# Nanobody changes at a strand surface of ribosomal protein bL21

The surface covered by this nanobody is built mostly from β-strands, with acidic side chains on one side, basic ones on the other and a hydrophobic patch between. It belongs to large ribosomal subunit protein bL21 from the Microgenomates group, and the sequence may represent one domain.

Target sequence: MKYAIIRVKGQQFKVSENDEIEVNNVAQESLKNLEPEVLFYADGEQVKIGNPTLSEVKVDLKFIKNFSDKKITIRKFKAKVGYRRKRGYRPQKTLLRVEKISVS

Starting nanobody: QVQLVESGGGLVQAGGSLRLSCGASGTILGMSTLGWYRQASGKQRELVASIYRQTIIDYADSVKGRFTISRDNAKNTVYLQMNSLKPEDTAVYYCKAKRVAGDEQYKYWGQGTQVTVSS

Folding the sequences together gives this model.
Amino acid sequence: MKYAIIRVKGQQFKVSENDEIEVNNVAQESLKNLEPEVLFYADGEQVKIGNPTLSEVKVDLKFIKNFSDKKITIRKFKAKVGYRRKRGYRPQKTLLRVEKISVS
Amino acid sequence: QVQLVESGGGLVQAGGSLRLSCGASGTILGMSTLGWYRQASGKQRELVASIYRQTIIDYADSVKGRFTISRDNAKNTVYLQMNSLKPEDTAVYYCKAKRVAGDEQYKYWGQGTQVTVSS
């Protein structure tokens, strides 16, 4: 089975073609910052291990959508005043699809 | 384990319409991905349409504006409405469902249904 391990914005994913991945999208990041680094490639018994990355392996990602995940509650205390402040936090995510994994 | 069964394929003239159905043996409500893929003879299987997290819909560029994916959770059925069909749409169409539970991913494929579009 063909798969790769990639890193996108500091997160690692094990992916095959047509897999979806969710990347945490923190403010101001352009889609250009979503280019993957390829760390590992396998195709049956053929294995390539990055040192630290593999320049000969390309993983093509298709942007699908930016979206907000389910709301989670984060409680923060203000320093030295003792107030507890409840704020809603919705993780911002970018949905990508792995279109193709190729070796040049 | 979920079983997927496609139906609605057949022969149709270019410009015509077909509606594919994919019946599931279990609930589709909890699936992370529901989708339609196709494989023409001699080609790799390619995405046609998908629903991710029940709300995010993605279409292949070649079918945008002509095909519509939908679902009926009460009937555990996924649909693909195909309009303005072209000979290039000729392929075996497969239904896919994916469920994620913890670190595990469960992928289910149907057997496929043939769509043939004559010119």

Residues are numbered sequentially along each chain, without an antibody numbering scheme. All structures and outcomes here are computed, and none is measured. Each mutant is made from, and compared with, the best design so far, and every change is in the nanobody.

## CDR1 and CDR2 across the strands

Y52H replaces a CDR2 tyrosine that lies against target Glu20, Glu22 and Leu95 and hydrogen-bonds to Glu22. Predicted binding is essentially unchanged, and the change is not kept. Histidine preserves the hydrogen bond and the Leu95 contact but no longer reaches Glu20. Nanobody Thr33 loses its hydrogen bond to Glu20, while nanobody Lys96 gains a salt bridge to target Asp19 and Lys98 a hydrogen bond to the Glu20 backbone, so gains and losses may cancel.

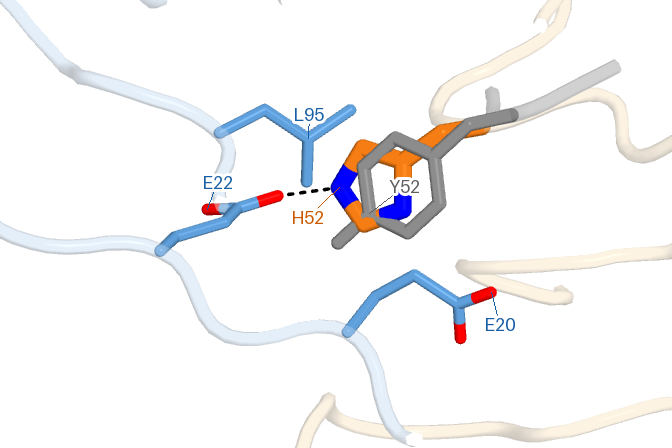
Y52H beside target Glu20, Glu22 and Leu95, with the old side chain gray, the new one orange and target residues blue. Here and below, any dashes link polar atoms that lie close in one sampled model; a bond that most other predictions lack is treated as absent in the text.

The next mutant combines T33S, at a CDR1 threonine that touches and hydrogen-bonds to target Glu20, with I56L, at a CDR2 isoleucine resting on target Lys65, Phe67 and Leu95. It performs about as well as the starting design in silico and is set aside. Serine keeps the hydrogen bond and leucine still covers Phe67 and Leu95, which may offset lost packing against Glu20 and Lys65.

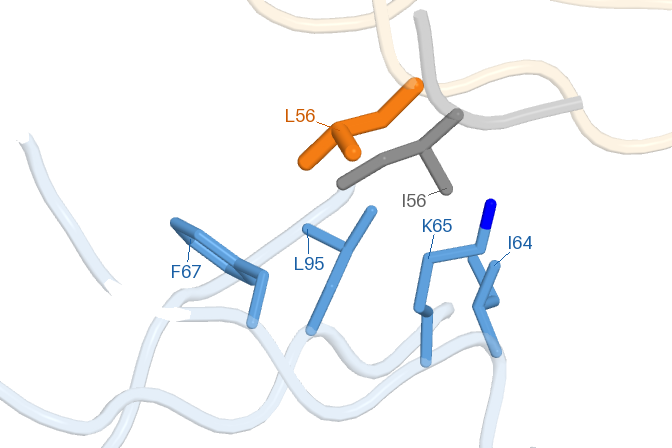
I56L with target Ile64, Lys65, Phe67 and Leu95.

S32L, at a CDR1 serine with no stable target contact, is paired with Y52H at the tyrosine facing target Glu22. The modelled interface improves, and both changes are carried forward. Leu32 only grazes Glu22, His52 behaves as before, and nanobody Lys96 forms a salt bridge with target Glu20 as Thr33 loses its hydrogen bond there. Since Y52H alone was neutral, Leu32 probably contributes, by itself or with the histidine, although its slight contact does not show how.

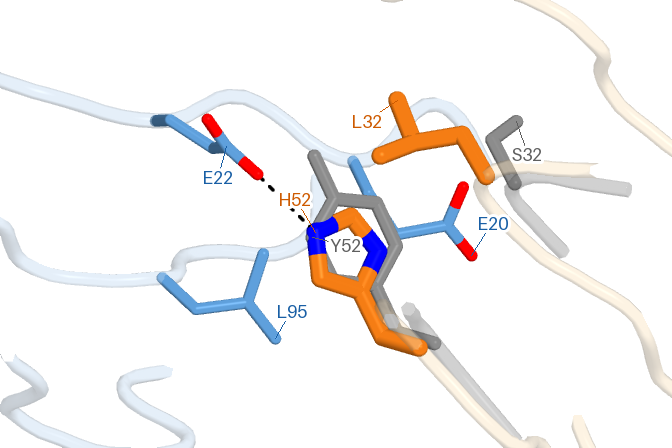
Y52H and S32L with target Glu20, Glu22 and Leu95.

S50T adds a methyl group to a CDR2 serine that hydrogen-bonds to target Arg97. The prediction hardly moves, so Ser50 stays. Threonine retains the hydroxyl and its hydrogen bond, a likely reason for the tolerance. Elsewhere, nanobody Arg53 settles against target Glu22, and Lys96 loses its links to target Asn18 and Glu20.

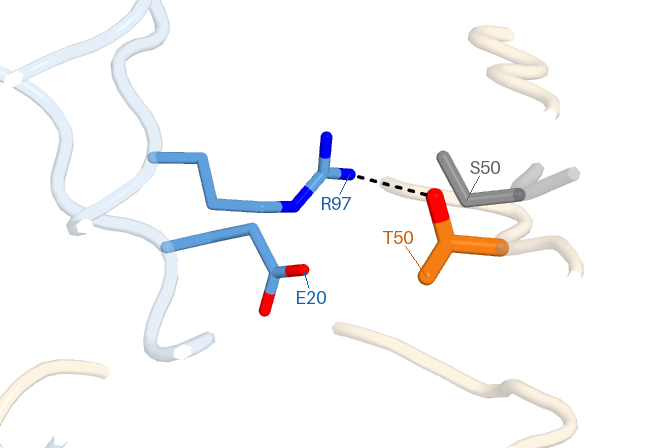
S50T with target Glu20 and Arg97.

S50T, at the same partner of Arg97, is then combined with A101V, at a CDR3 alanine that makes no lasting target contact. This mutant is a better predicted binder and becomes the best design so far. Thr50 still bonds to Arg97, Val101 stays clear of the target, and nanobody Tyr37 and Lys96 lose hydrogen bonds to the target Asn18 backbone. Comparison with S50T alone points to the valine, at least alongside Thr50, but the contacts do not explain the gain.

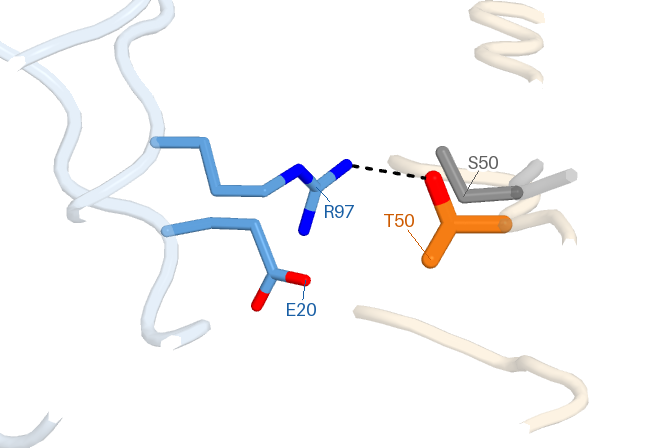
S50T with target Glu20 and Arg97.

L32I alters the leucine that brushes target Glu22. It comes with R53Y, at a CDR2 arginine that forms salt bridges with target Glu22 and Asp69, lies on Phe67 and sits near the like-charged Lys93. The pair underperforms severely in silico, and no reliable binding pose emerges. Loss of the positive charge between the acidic residues is a plausible cause, though this mutant cannot separate the changes.

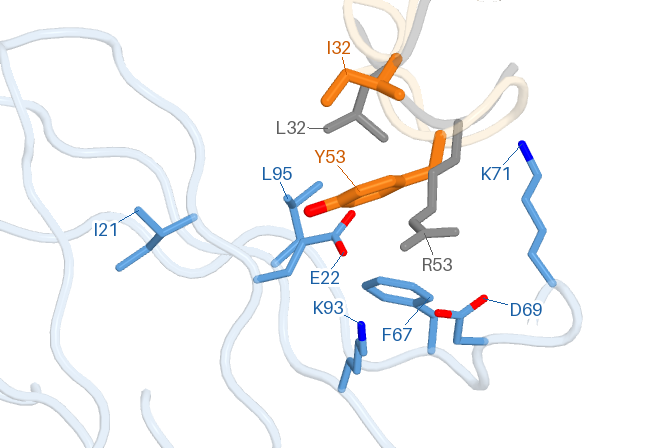
R53Y and L32I, overlaid on the earlier design's pose, with target residues including Glu22, Phe67, Asp69 and Lys93.

I57T places a smaller, polar side chain at a CDR2 position with no steady hold on the target. The change is expected to help binding and is retained. Thr57 makes only glancing contact with target Ile64, too little to explain the result. An effect on the conformation or solvent exposure of the strand between nanobody Ile56 and Asp58 is possible.

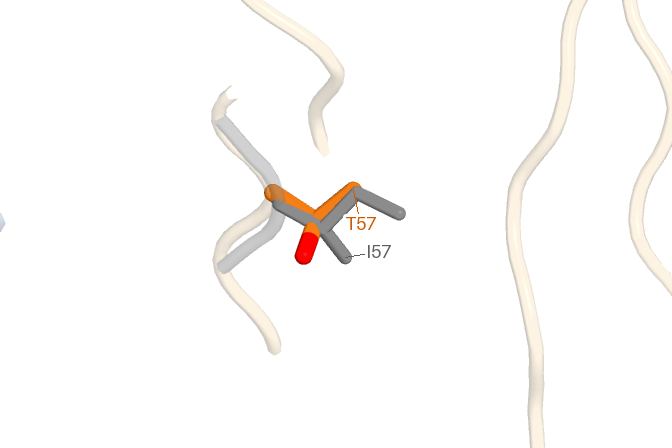
I57T, with no target residue close enough to be drawn.

## The charged flanks and the hydrophobic patch

D58I replaces a CDR2 aspartate that forms salt bridges with target Lys62 and Arg97 and touches Ile64. Its companion, K98H, replaces a CDR3 lysine that pairs with the target Glu20 side chain and hydrogen-bonds to its backbone. The mutant is a much poorer predicted binder and cannot be placed confidently on the target. Isoleucine is uncharged and histidine mostly so, which probably removes attraction on both flanks at once.

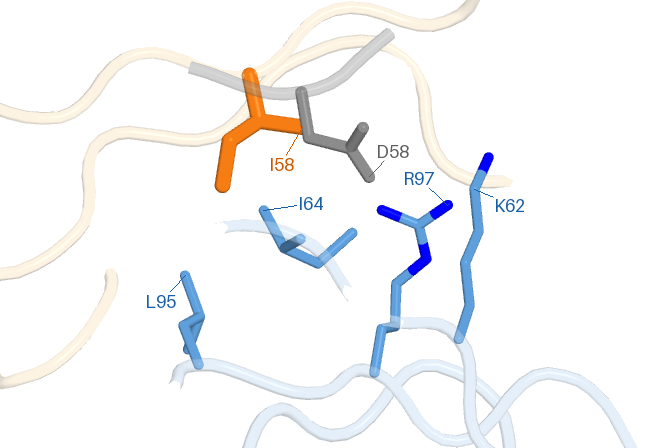
D58I with target Lys62, Ile64, Leu95 and Arg97.

R53Y, at the arginine bridging target Glu22 and Asp69, is next joined by I56A, at the isoleucine covering target Lys65, Phe67 and Leu95. The modelled interface deteriorates sharply, leaving no dependable pose. Tyrosine cannot form salt bridges and alanine offers little hydrophobic surface, so either change could contribute.

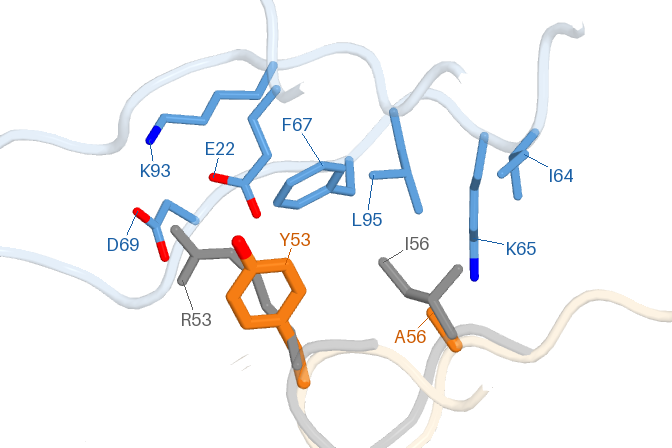
R53Y and I56A, overlaid on the earlier design's pose, with target residues including Glu22, Phe67, Asp69 and Leu95.

L32K puts a positive charge at the leucine bordering target Glu22, while D58L removes the aspartate paired with target Lys62 and Arg97. Together they are expected to hurt binding greatly. Lys32 does form a salt bridge with Glu22, and nanobody Thr33 and Gln105 gain hydrogen bonds to target Glu20 and the Lys14 backbone. Leu58 rests against Ile64 and Arg97 without any charge pairing. The new contacts apparently cannot make up for the lost aspartate, though losing Leu32 may also matter.

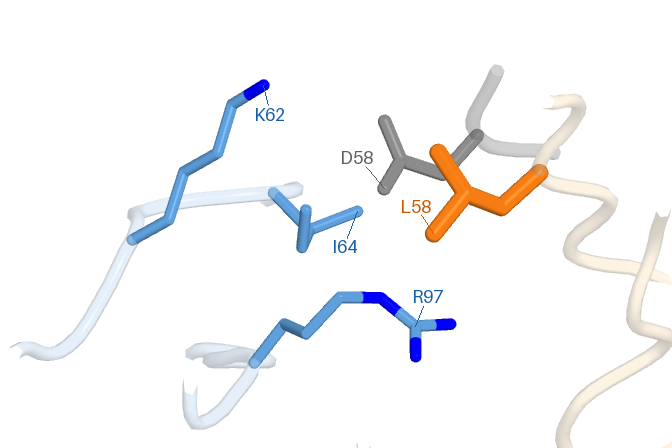
D58L with target Lys62, Ile64 and Arg97.

Q54E changes a CDR2 glutamine without a persistent target contact, and K98I changes the lysine that grips target Glu20. In silico, this mutant underperforms by a wide margin. Glu54 finds no partner, Ile98 only skims Glu20, and nanobody Thr33 also loses contact with that residue. The missing salt bridge and backbone hydrogen bond are the likelier cause, but an added negative charge next to nanobody Arg53 cannot be excluded.

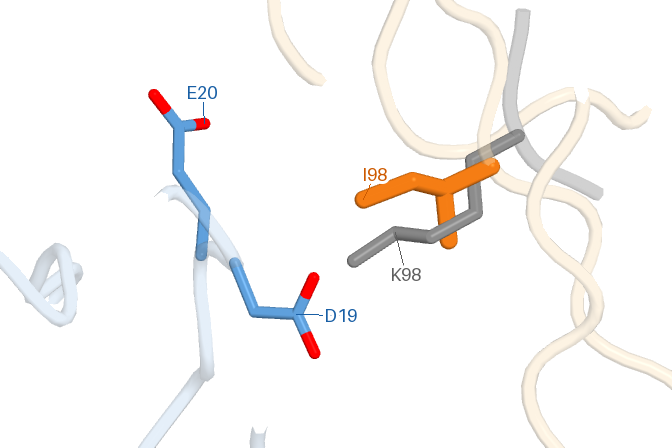
K98I with target Asp19 and Glu20.

R53Y is now made alone, at the arginine that lies on target Phe67 and pairs with Glu22 and Asp69. The result is a far poorer predicted binder with no trustworthy pose. This change is thus enough to account for the earlier losses in mutants containing it. An aromatic ring might suit Phe67, but it evidently does not substitute for a long, positively charged side chain.

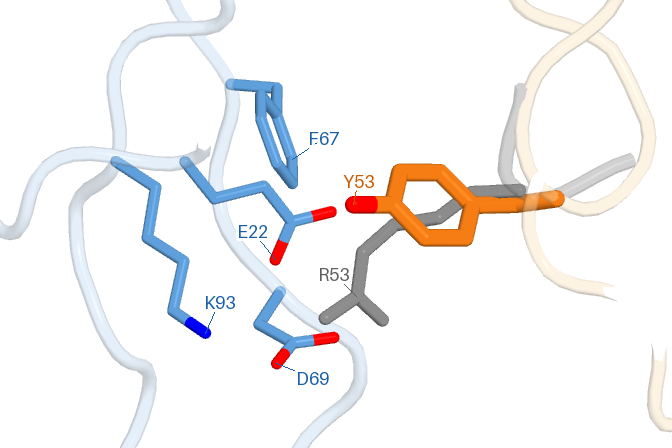
R53Y, overlaid on the earlier design's pose, with target Glu22, Phe67, Asp69 and Lys93.

R53L and I56L put leucines at that arginine and at the isoleucine over the hydrophobic patch, both of which touch target Phe67. The modelled interface deteriorates so much that the nanobody's placement is uncertain. As with tyrosine, an uncharged residue at position 53 would leave target Glu22 and Asp69 without their cationic partner, though I56L may share the cost.

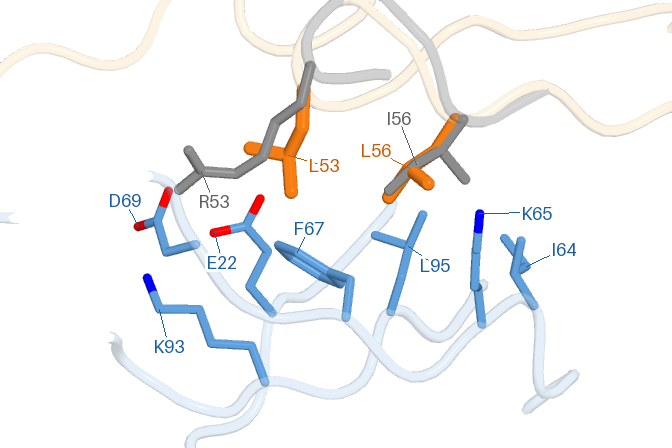
R53L and I56L, overlaid on the earlier design's pose, with target residues including Glu22, Phe67, Asp69 and Leu95.

I56L by itself moves the branch point of the side chain lying on target Lys65, Phe67 and Leu95. It is expected to hurt binding, plainly but less than the paired leucines. Leu56 touches the same residues, so the contacts alone give no explanation, and isoleucine may simply fit more closely. The earlier neutral result included T33S and came from a different background.

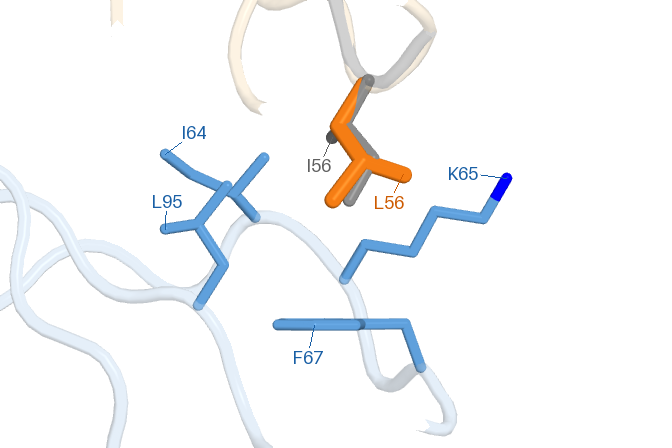
I56L with target Ile64, Lys65, Phe67 and Leu95.

R53W, at the arginine between target Glu22 and Asp69, is combined with Q105E, at a CDR3 glutamine in marginal contact with target Lys14 and Asp19. The mutant underperforms heavily in silico, without a convincing pose. This fits the other uncharged replacements of Arg53, although Glu105 might also be repelled by Asp19.

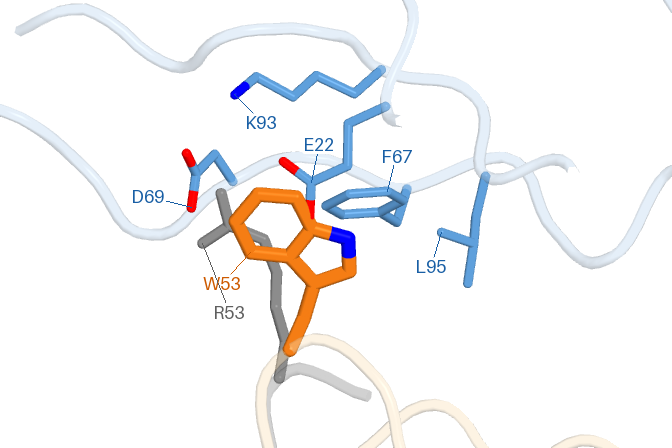
R53W, overlaid on the earlier design's pose, with target Glu22, Phe67, Asp69, Lys93 and Leu95.

D58N converts the carboxylate paired with target Lys62 and Arg97 into an amide. Predicted binding falls steeply, and the pose is no longer well defined. Because asparagine nearly matches aspartate in size and can still hydrogen-bond, the negative charge appears to be what matters, consistent with the isoleucine and leucine mutants.

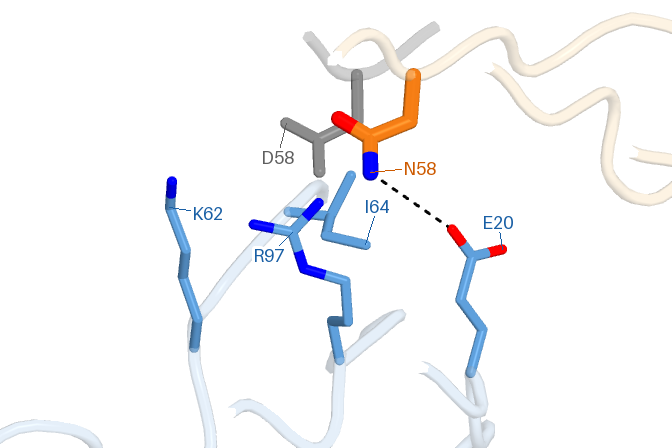
D58N with target Glu20, Lys62, Ile64 and Arg97.

## The complete interface

The best design overall carries S32L, S50T, Y52H, I57T and A101V. It is a far better predicted binder than the starting nanobody, and its modelled interface is of moderate confidence.

Final nanobody: QVQLVESGGGLVQAGGSLRLSCGASGTILGMLTLGWYRQASGKQRELVATIHRQTITDYADSVKGRFTISRDNAKNTVYLQMNSLKPEDTAVYYCKAKRVVGDEQYKYWGQGTQVTVSS

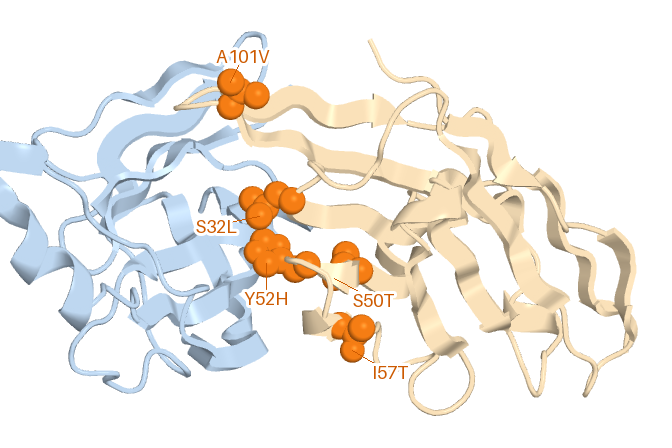
The whole final complex, with the target pale blue, the nanobody pale orange and side chains that differ from the start as orange spheres.

The predictions favor a binder that complements the charges on both flanks. The clearest needs are arginine at nanobody position 53, reaching target Glu22 and Asp69, and aspartate at 58, facing target Lys62 and Arg97. Lysine at 98, against target Glu20, also appears important, though it was only replaced alongside other changes. Over target Phe67 and Leu95, isoleucine is preferred at 56.

Position 50 accepts serine or threonine as a hydrogen-bond partner for target Arg97, and position 52 accepts tyrosine or histidine for target Glu22. The computed gains accompany Leu32, Thr57 and Val101, which touch the target lightly or not at all, so the periphery is the more promising place to vary. The changes to avoid are those that neutralize positions 53, 58 or 98, whether with aliphatic, aromatic or similarly shaped polar side chains.